The starting design was an antibody Fv set against an SCP2 domain-containing protein from an unclassified Hyphomicrobium. Its heavy chain (HC) covered the target's N-terminus and a neighboring helix, while its light chain (LC) lay across the first helix and the C-terminal end.

Target: MIGLFERLPALVEANADLVKRGRFLSTDFALVVGATPLLVRVEAGRVTSVARGPFLLRPWTFSITAAPETWLKLLKPVPDPGTHDLMALSKVGLARIEGNLQPFMANLQVIKDIVTAPRALM

Starting design: VH: EVQLVQSGAEVKKPGSSVKVSCKASGYINTLDSFHWVRQAPGQGLEWIGYINPLLGEIKYAQKFQGRVTLTSDKSTSTAYMELSSLRSEDTAVYYCARGNFDYIAMDVWGQGTTVTVSS VL: DIQMTQSPSSLSASVGDRVTITCRASEHDIGIMSWYQQKPGKVPKLLIYNVDYLYEGVPSRFSGSGSGTDFTLTISSLQPEDVATYYCQHYLRNIITFGQGTRLEIK

A model of the two together, with the target as the first chain:
């Protein structure tokens, strides 16, 4: 699971449409896999780094937390209904989205597409 | 620590089948998979396929499609590979390996099972 | 399925030499590359995962690099215990392909 997210810089770079659609997004956020945070840095729609935790000071704007199994269900190439969408997972308590949500909500589809980019490796 | 222990060596006749077992001991992440890889004498590594017991996912290399069946028993943490219609070219050491989901790589290998196919 | 071609098929080098082994994919894709070491009479061991990440317990003289179709395993200073056959491995969509292997010997 963590190794899939560590490919985000390459996966997003290979998707020119996604980079273009996200070009006004610059943020940092955490993808938390169980208890392990991954700090994702985005600059002008490109994922520039993914760093594996732990982190002392929580150096991110917002976080998305789910169990490893939940991340796997979301990342299936053809995900099941109800586990195909990050917001659906959040509604039923399988994912937790916390922090300053302004950049998340303002760029919702771009961030969803970044988070699900590893489907291409599945 | 995780260890994979495979069943013992087999001598088989052409046209028969062989079933190799791979028992995992120690901690197993439920998202990890079992891979099967063979190595003919003096040759390189050849991937056969994988099974993920929790997800029920199975994939076979194209070369083995139709001749190999991968199964598992979650209660005993044991994976099985059955290869049918054996030929002399199937003589090899057969490895099982843990597919570590976090690394997307095979980080633990069994000791290997020698299968000899001779008339 | 993608094909992986390693070069050279074998080489000899002296202790302390920098050794480079190359793996070429038959087509460009976003797949994940790993490297394995198999010492004579032993089972394979993981060295490098995800192109350039060093597996735990692997000496820092080993490194990986590459992108597109060309991938490289480097040993910065060859040691006697590095005598082995080295394999690259491609992963994409749960399909795995090994390179043919590179046999490394000490002069």
């Amino acid at each position: 699971m963590i190794g899939l997210f560590e490919r985000l810089p390459a996966l997003v770079e290979a998707n020119a449409d996604l980079v273009k659609r996200g070009r006004f997004l610059s943020t940092d956020f955490a993808l938390v896999v169980g208890a392990t945070p991954l700090l994702v840095r985005v600059e002008a729609g490109r994922v520039t780094s993914v760093a594996r935790g732990p982190f002392l000071l929580r150096p991110w704007t917002f976080s998305i937390t789910a169990a490893p199994e939940t991340w796997l269900k979301l990342l299936k190439p053809v995900p099941d209904p109800g586990t195909h969408d990050l917001m659906a997972l959040s509604k039923v308590g399988l994912a937790r989205i916390e922090g300053n949500l302004q950049p998340f909500m303002a760029n919702l589809q771009v961030i969803k597409d970044i988070v699900t980019a590893p489907r291409a490796l599945m | 620590e995780v260890q994979l222990v495979q069943s013992g060596a087999e001598v088989k006749k052409p046209g028969s089948s062989v079933k190799v077992s791979c028992k995992a001991s120690g901690y197993i992440n439920t998202l990890d998979s079992f891979h099967w890889v063979r190595q003919a004498p003096g040759q390189g590594l050849e991937w056969i396929g994988y099974i993920n017991p929790l997800l029920g996912e199975i994939k076979y290399a194209q070369k083995f499609q139709g001749r190999v069946t991968l199964t598992s028993d979650k209660s005993t943490s044991t994976a099985y590979m059955e290869l049918s219609s054996l030929r002399s070219e199937d003589t090899a050491v057969y490895y099982c390996a843990r597919g570590n989901f976090d690394y997307i790589a095979m980080d633990v290998w069994g000791q290997g099972t020698t299968v000899t196919v001779s008339s | 399925d993608i094909q992986m071609t390693q070069s050279p098929s074998s080489l000899s080098a002296s202790v302390g030499d920098r050794v480079t082994i190359t793996c070429r994919a038959s087509e460009h894709d976003i797949g994940i590359m790993s490297w394995y070491q198999q010492k004579p009479g032993k089972v394979p061991k993981l060295l490098i995962y995800n192109v350039d990440y060093l597996y735990e317990g692997v000496p820092s003289r080993f490194s990986g690099s590459g992108s597109g179709t060309d991938f490289t395993l480097t040993i910065s200073s060859l040691q006697p215990e590095d005598v082995a056959t080295y394999y690259c491995q491609h992963y994409l969509r749960n399909i795995i392909t090994f390179g043919q292997g590179t046999r490394l010997e000490i002069k």

Numbering is sequential along each chain, and residues without an HC or LC label belong to the target. HC Phe101 and HC Asp102 hydrogen-bonded to the N-terminal backbone, with HC Ile104 against Leu4. LC Ile30, LC Ile32 and LC Leu92 gathered around Leu121. All structures and shifts in binding described here were computed, and none was checked by experiment.

The first candidate combined LC Ile30→Val and LC Tyr49→Phe, and its predicted binding was weaker. The isoleucine had rested on Ala120 and Leu121, while the framework tyrosine only grazed Glu6 and Arg52. Each change trimmed a side chain, but no reliable pose emerged to show which mattered.

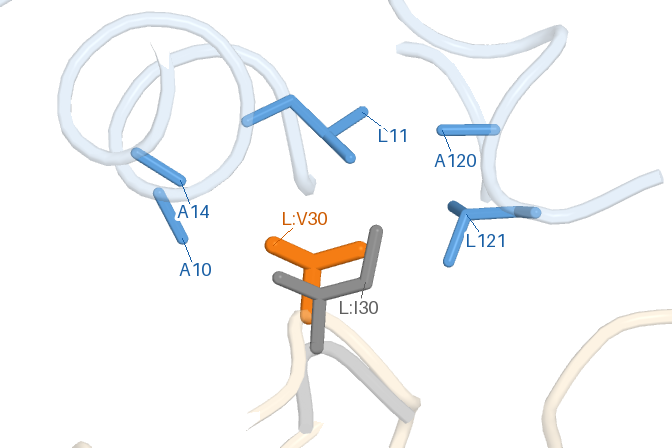
LC Ile30→Val is shown near Leu11, Ala120 and Leu121, with the old side chain gray, the new one orange and target residues blue. Throughout, dashed lines are the polar contacts of just the one model drawn; the discussion ignores those that don't recur across predictions.

HC Leu55→Phe, LC Ile32→Phe, LC Tyr53→Gly and LC Leu92→Tyr were together computed to be unfavorable. Rings replaced aliphatic side chains that had touched Leu72, Arg7 and Leu121, and glycine removed the side chain lying against Glu6. Crowding or lost packing was plausible, although the candidate could not be placed with confidence.

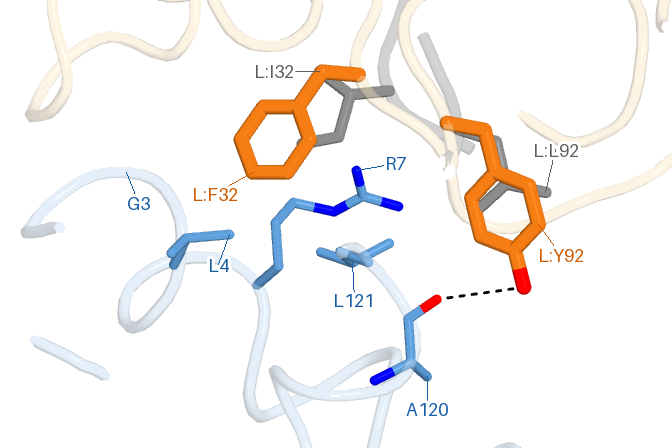
LC Ile32→Phe and LC Leu92→Tyr appear beside Arg7, Ala120 and Leu121.

For LC Ile32→Tyr with LC Tyr53→Gln, the predicted effect was negative. The isoleucine had fitted against Arg7 and Leu121, where a ring may have been too bulky, and the original tyrosine had covered Glu6. The new contacts were uncertain, and the starting design remained the parent sequence.

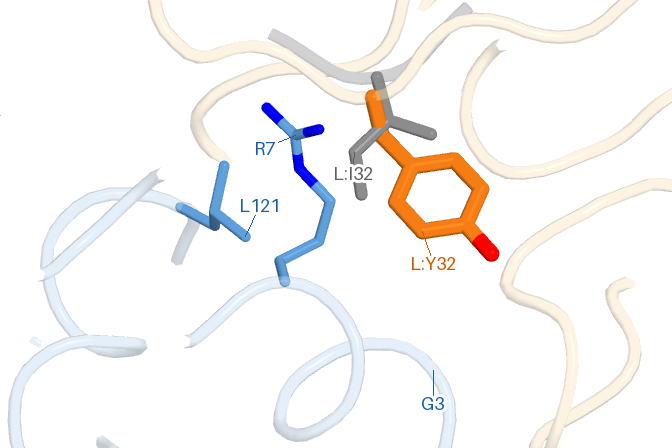
LC Ile32→Tyr is drawn with Gly3, Arg7 and Leu121.

HC Phe101→Tyr plus LC Tyr53→Arg was predicted to boost binding greatly. The new tyrosine in CDR-H3 still touched Met1 and Leu72 but also reached Leu4 and Met122, bridging the two ends of the target chain. Its backbone hydrogen bond moved from Met1 to Gly3. LC Arg53 replaced simple packing against Glu6 with a salt bridge. Either change could have driven the gain, and both entered the parent sequence.

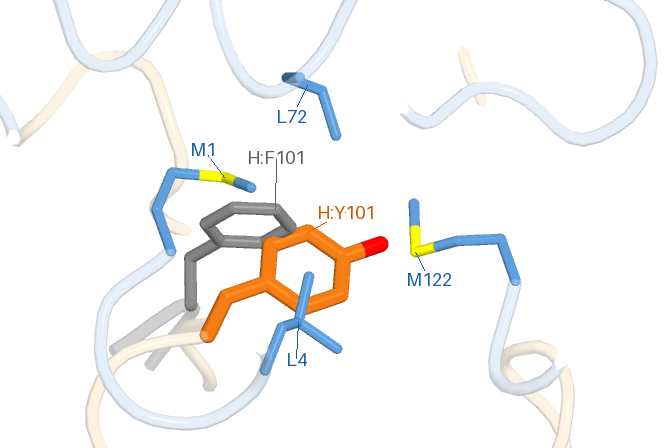
HC Phe101→Tyr is shown among Met1, Leu4, Leu72 and Met122.

With HC Tyr101→Ala and LC Ile32→Val, predicted binding was weaker. Alanine made backbone hydrogen bonds to Met1 and Gly3 but offered none of the ring's packing, the likelier source of the loss. The valine stayed against Arg7 and Leu121, though LC Ile30 lost touch with Leu121.

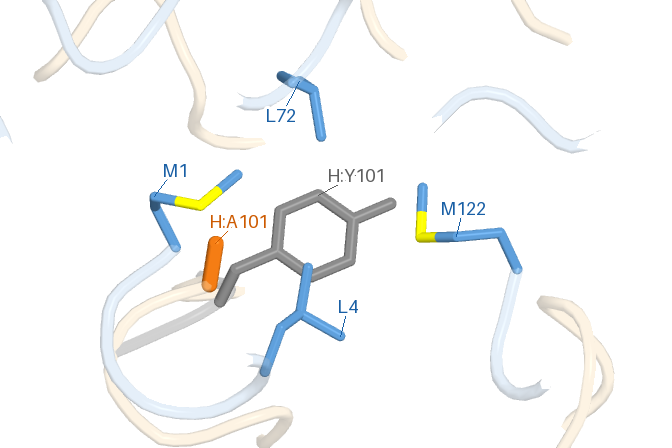
Met1, Leu4, Leu72 and Met122 surround the site of HC Tyr101→Ala.

Pairing HC Leu31→Met with HC Tyr101→Val was predicted to diminish binding. Methionine added Met1 and Glu69 to the leucine's contacts with Pro68 and Leu72, whereas valine made only a backbone hydrogen bond to Met1. The wider reach of CDR-H1 apparently did not make up for the missing ring.

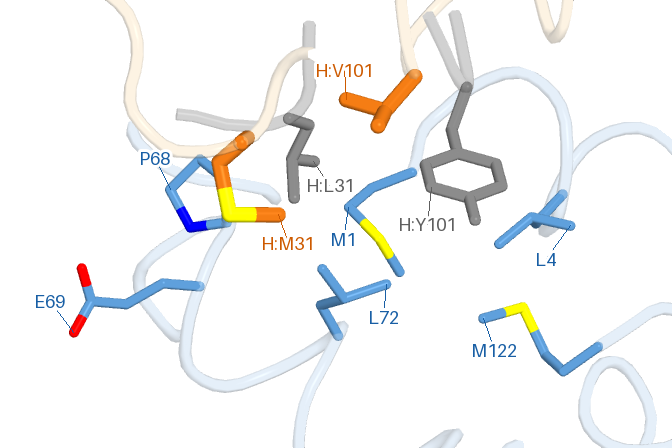
HC Tyr101→Val and HC Leu31→Met appear with Met1, Leu4, Pro68, Glu69 and Leu72.

A candidate carrying HC Leu55→Ile, LC Ile30→Val, LC Ile32→Phe and LC Asn50→Arg was computed to be highly unfavorable. The replaced residues had contacted Leu72, Ala120, Leu121 and Arg7. Putting arginine where asparagine had met Arg7 may have caused charge repulsion, and phenylalanine may have crowded the same spot, but there was no dependable pose to support either idea.

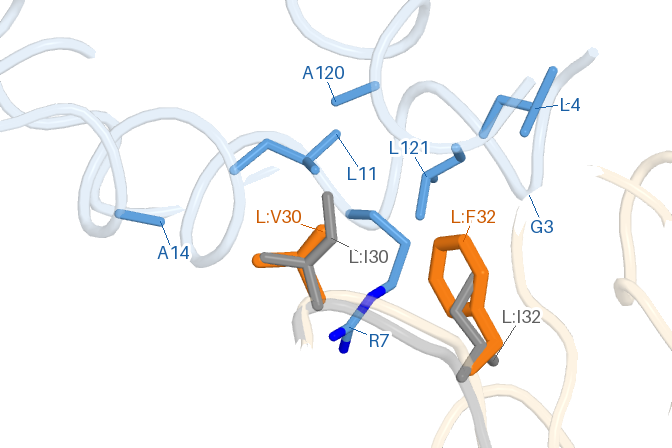
LC Ile30→Val and LC Ile32→Phe are overlaid on the parent's pose near Arg7, Ala120 and Leu121.

The predicted effect of HC Leu31→Lys with LC Arg93→Ile was strongly negative. Lysine brought a charge to a position that had faced the nonpolar Pro68 and Leu72. Isoleucine, branched close to the backbone, replaced a residue that had lain along Met122 and shared a backbone hydrogen bond with Leu121. Either might have been disruptive, but the bound arrangement was unresolved.

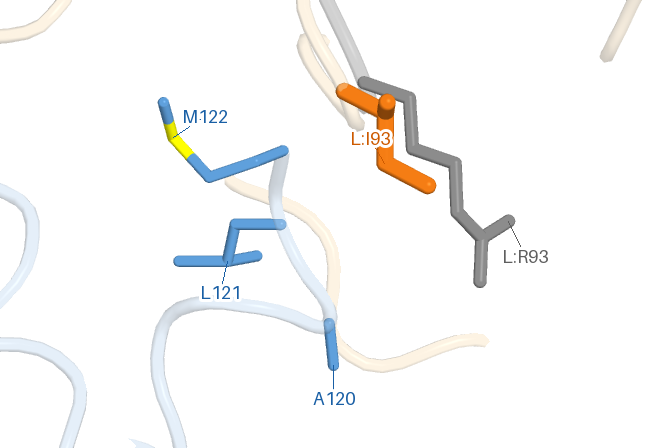
LC Arg93→Ile is superimposed on the parent's pose beside Ala120, Leu121 and Met122.

HC Leu55→Asp and LC Tyr49→Val gave weaker predicted binding. Aspartate gave up the leucine's hydrophobic contact with Leu72, a poor partner for a carboxylate, and valine lost a marginal contact with Arg52. Elsewhere, LC Gly31 gained a backbone hydrogen bond to Arg7, while HC Tyr101 lost its bond to Gly3.

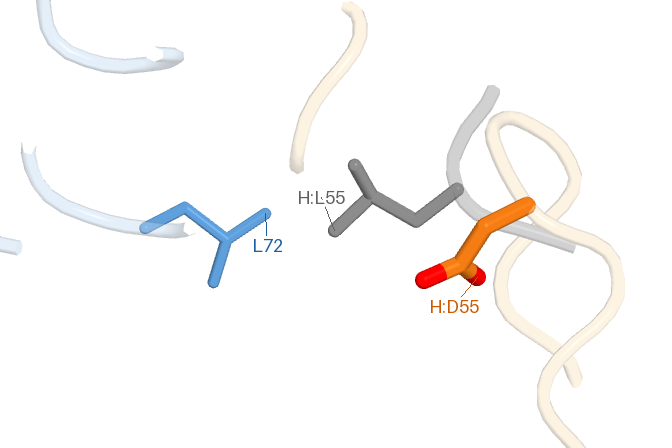
HC Leu55→Asp is shown next to Leu72.

Combining HC Leu31→Met with HC Ile104→Gly was predicted to diminish binding sharply. The leucine had sat on Pro68 and Leu72, and the isoleucine on Gly3 and Leu4. Glycine left no side chain to cover that part of the first helix and may have loosened CDR-H3, though the modelled complex was too uncertain to tell.

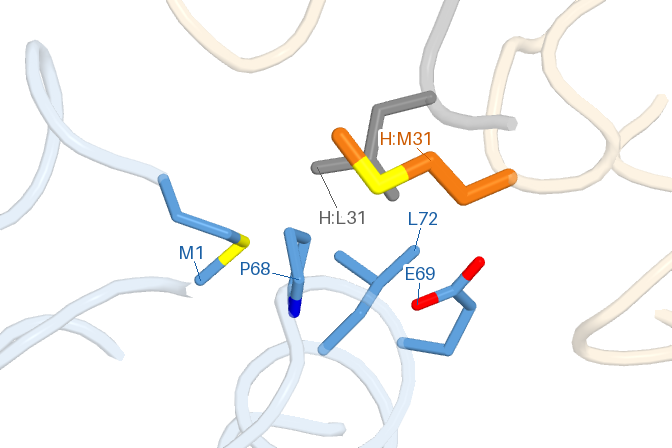
HC Leu31→Met is drawn with Met1, Pro68, Glu69 and Leu72.

With HC Glu57→Met and LC Ile32→Val, predicted binding was much stronger. The glutamate had made no lasting contact, whereas methionine reached the nonpolar ring of Pro77, and nearby HC Leu55 gained a backbone hydrogen bond to Lys76. Valine preserved the contacts with Arg7 and Leu121. The new interactions pointed to CDR-H2 as the source of the gain, but neither change was tested alone. Both were carried forward.

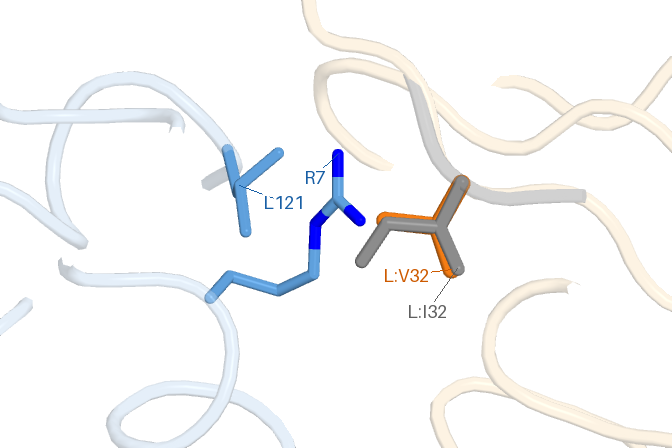
LC Ile32→Val appears alongside Arg7 and Leu121.

HC Asn52→Leu together with LC Val51→Asp was computed to be favorable. The valine had only brushed Arg7, while aspartate formed a salt bridge with it, a likely source of the benefit. Neither residue at HC position 52 engaged the target steadily, and HC Met57 slipped off Pro77. This candidate became the parent sequence.

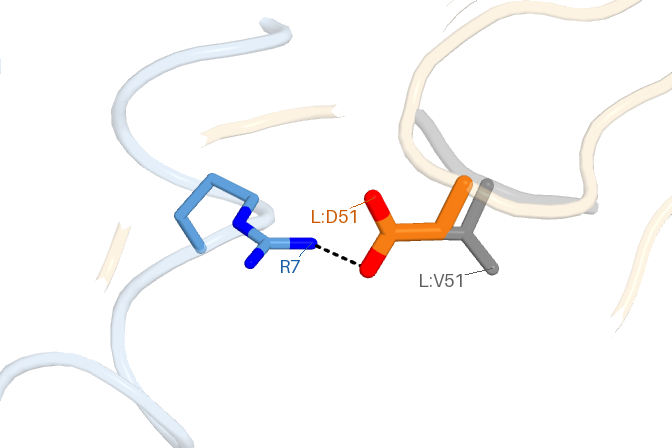
LC Val51→Asp is shown with Arg7.

For HC Tyr101→Asp and LC Arg93→Pro, the predicted effect was negative. Aspartate kept the backbone hydrogen bonds and Leu4 packing but lost Met1, Leu72 and Met122. Proline, which lacks an amide hydrogen, touched Leu121 and Met122 without the former backbone bond, and LC Leu92 left Leu121. New HC contacts with Leu72, Pro77 and Arg7 evidently did not compensate.

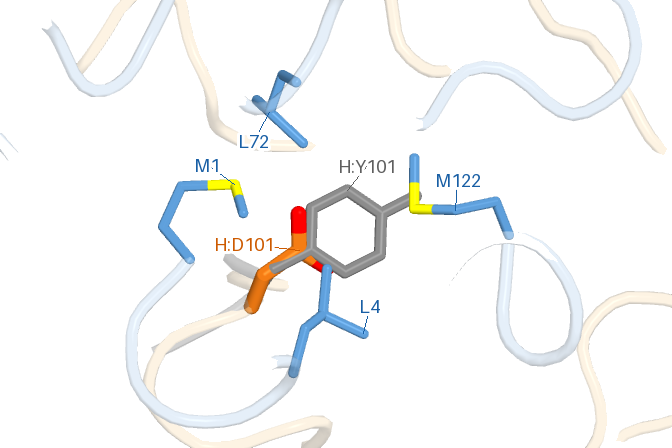
HC Tyr101→Asp is drawn among Met1, Leu4, Leu72 and Met122.

HC Tyr101→Thr and LC Tyr91→Pro made predicted binding far weaker. Threonine hydrogen-bonded to Met1 but retained only Leu4 as a packing partner. LC Tyr91 had both pressed against Leu121 and bonded to its backbone, and proline did neither. LC Ile30 and LC Leu92 also lost Leu121, suggesting that the hold on both termini suffered despite added CDR-H2 contacts.

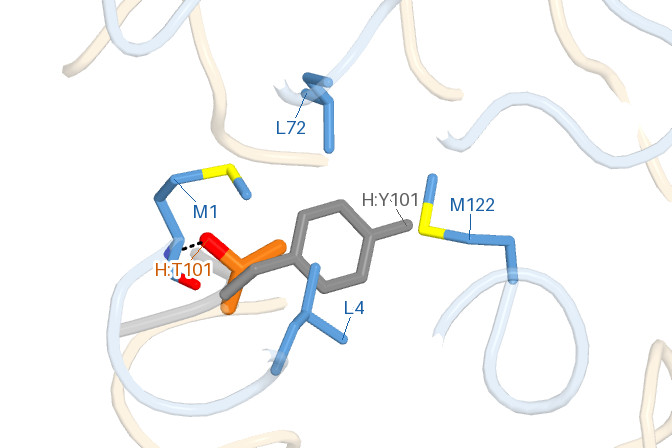
The site of HC Tyr101→Thr is shown with Met1, Leu4, Leu72 and Met122.

The combination of HC Leu31→Thr, HC Gly99→Phe, HC Ile104→Val and LC Arg93→Lys was predicted to boost binding. Threonine added Met1 to the contacts with Pro68, Glu69 and Leu72, and valine still covered Gly3 and Leu4. Lysine kept the arginine's interactions and added Ala120, while HC position 99 remained without a stable contact. Nearby, HC Thr30 hydrogen-bonded to Glu69, and HC Leu52 and HC Leu54 closed onto Leu72. In exchange, HC Tyr101 lost its Leu72 contact and its backbone bond to Leu4, and LC Arg53 lost its salt bridge. No single change could be credited, and all four joined the parent sequence.

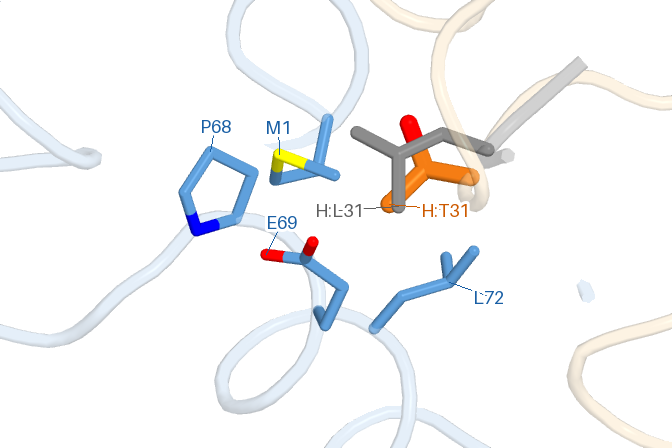
HC Leu31→Thr appears beside Met1, Pro68, Glu69 and Leu72.

HC Tyr101→Arg with HC Asp102→Glu was computed to be unfavorable. Arginine lay against Met1 and Leu72 but missed Leu4 and Met122. The longer glutamate formed a salt bridge with Arg52, giving up the aspartate's hydrogen bonds to the backbone of Met1 and Ile2. Other HC contacts with Met1, Lys73 and Lys76 also disappeared. The new charge pair seemed a poor trade for the fit at the N-terminus, and the parent sequence was retained.

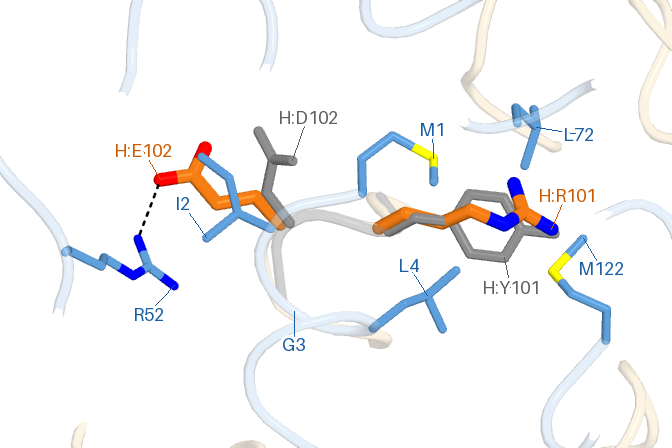
HC Tyr101→Arg and HC Asp102→Glu are shown with Met1, Ile2, Leu4, Arg52 and Met122.

The best design overall was therefore the candidate that introduced HC Thr31, HC Phe99, HC Val104 and LC Lys93. It inherited HC Leu52, HC Met57, HC Tyr101, LC Val32, LC Asp51 and LC Arg53. Its interface was modelled with confidence, and its predicted binding was far stronger than that of the starting design.

Final design: VH: EVQLVQSGAEVKKPGSSVKVSCKASGYINTTDSFHWVRQAPGQGLEWIGYILPLLGMIKYAQKFQGRVTLTSDKSTSTAYMELSSLRSEDTAVYYCARFNYDYVAMDVWGQGTTVTVSS VL: DIQMTQSPSSLSASVGDRVTITCRASEHDIGVMSWYQQKPGKVPKLLIYNDDRLYEGVPSRFSGSGSGTDFTLTISSLQPEDVATYYCQHYLKNIITFGQGTRLEIK

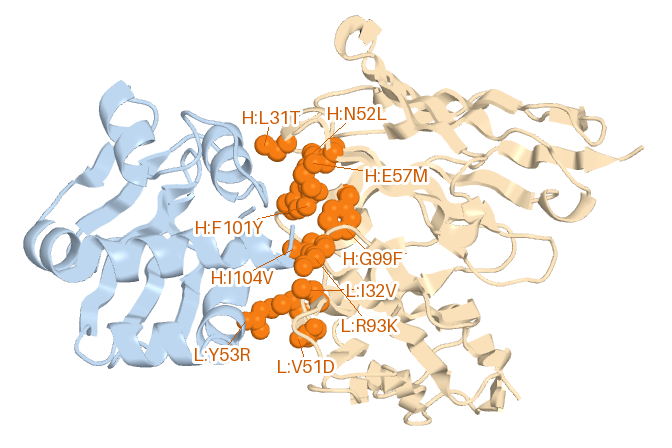
The whole final complex is shown with the target pale blue, the binder pale orange and side chains that differ from the start as orange spheres.

Against this target, the predictions favored a binder that held both ends of the chain. At the center, they preferred tyrosine at HC 101 to span Met1, Leu4 and Met122, aspartate at HC 102 to bond to the N-terminal backbone, and valine or isoleucine at HC 104 over Gly3 and Leu4. Leu121 was best enclosed by LC Ile30, LC Tyr91 and LC Leu92, with lysine or arginine at LC 93 supplying a backbone bond. Arg7 suited a compact aliphatic residue at LC 32 and an acid at LC 51. The stretch from Pro68 to Pro77 suited threonine at HC 30 and 31 and nonpolar side chains at HC 52, 54, 55 and 57.

The predictions argued against nonaromatic residues at HC 101, rings at LC 32, charges at HC 31 or 55, glycine at HC 104, and proline at LC 91 or 93. Because every candidate carried several changes, each of these preferences remained an inference from combinations.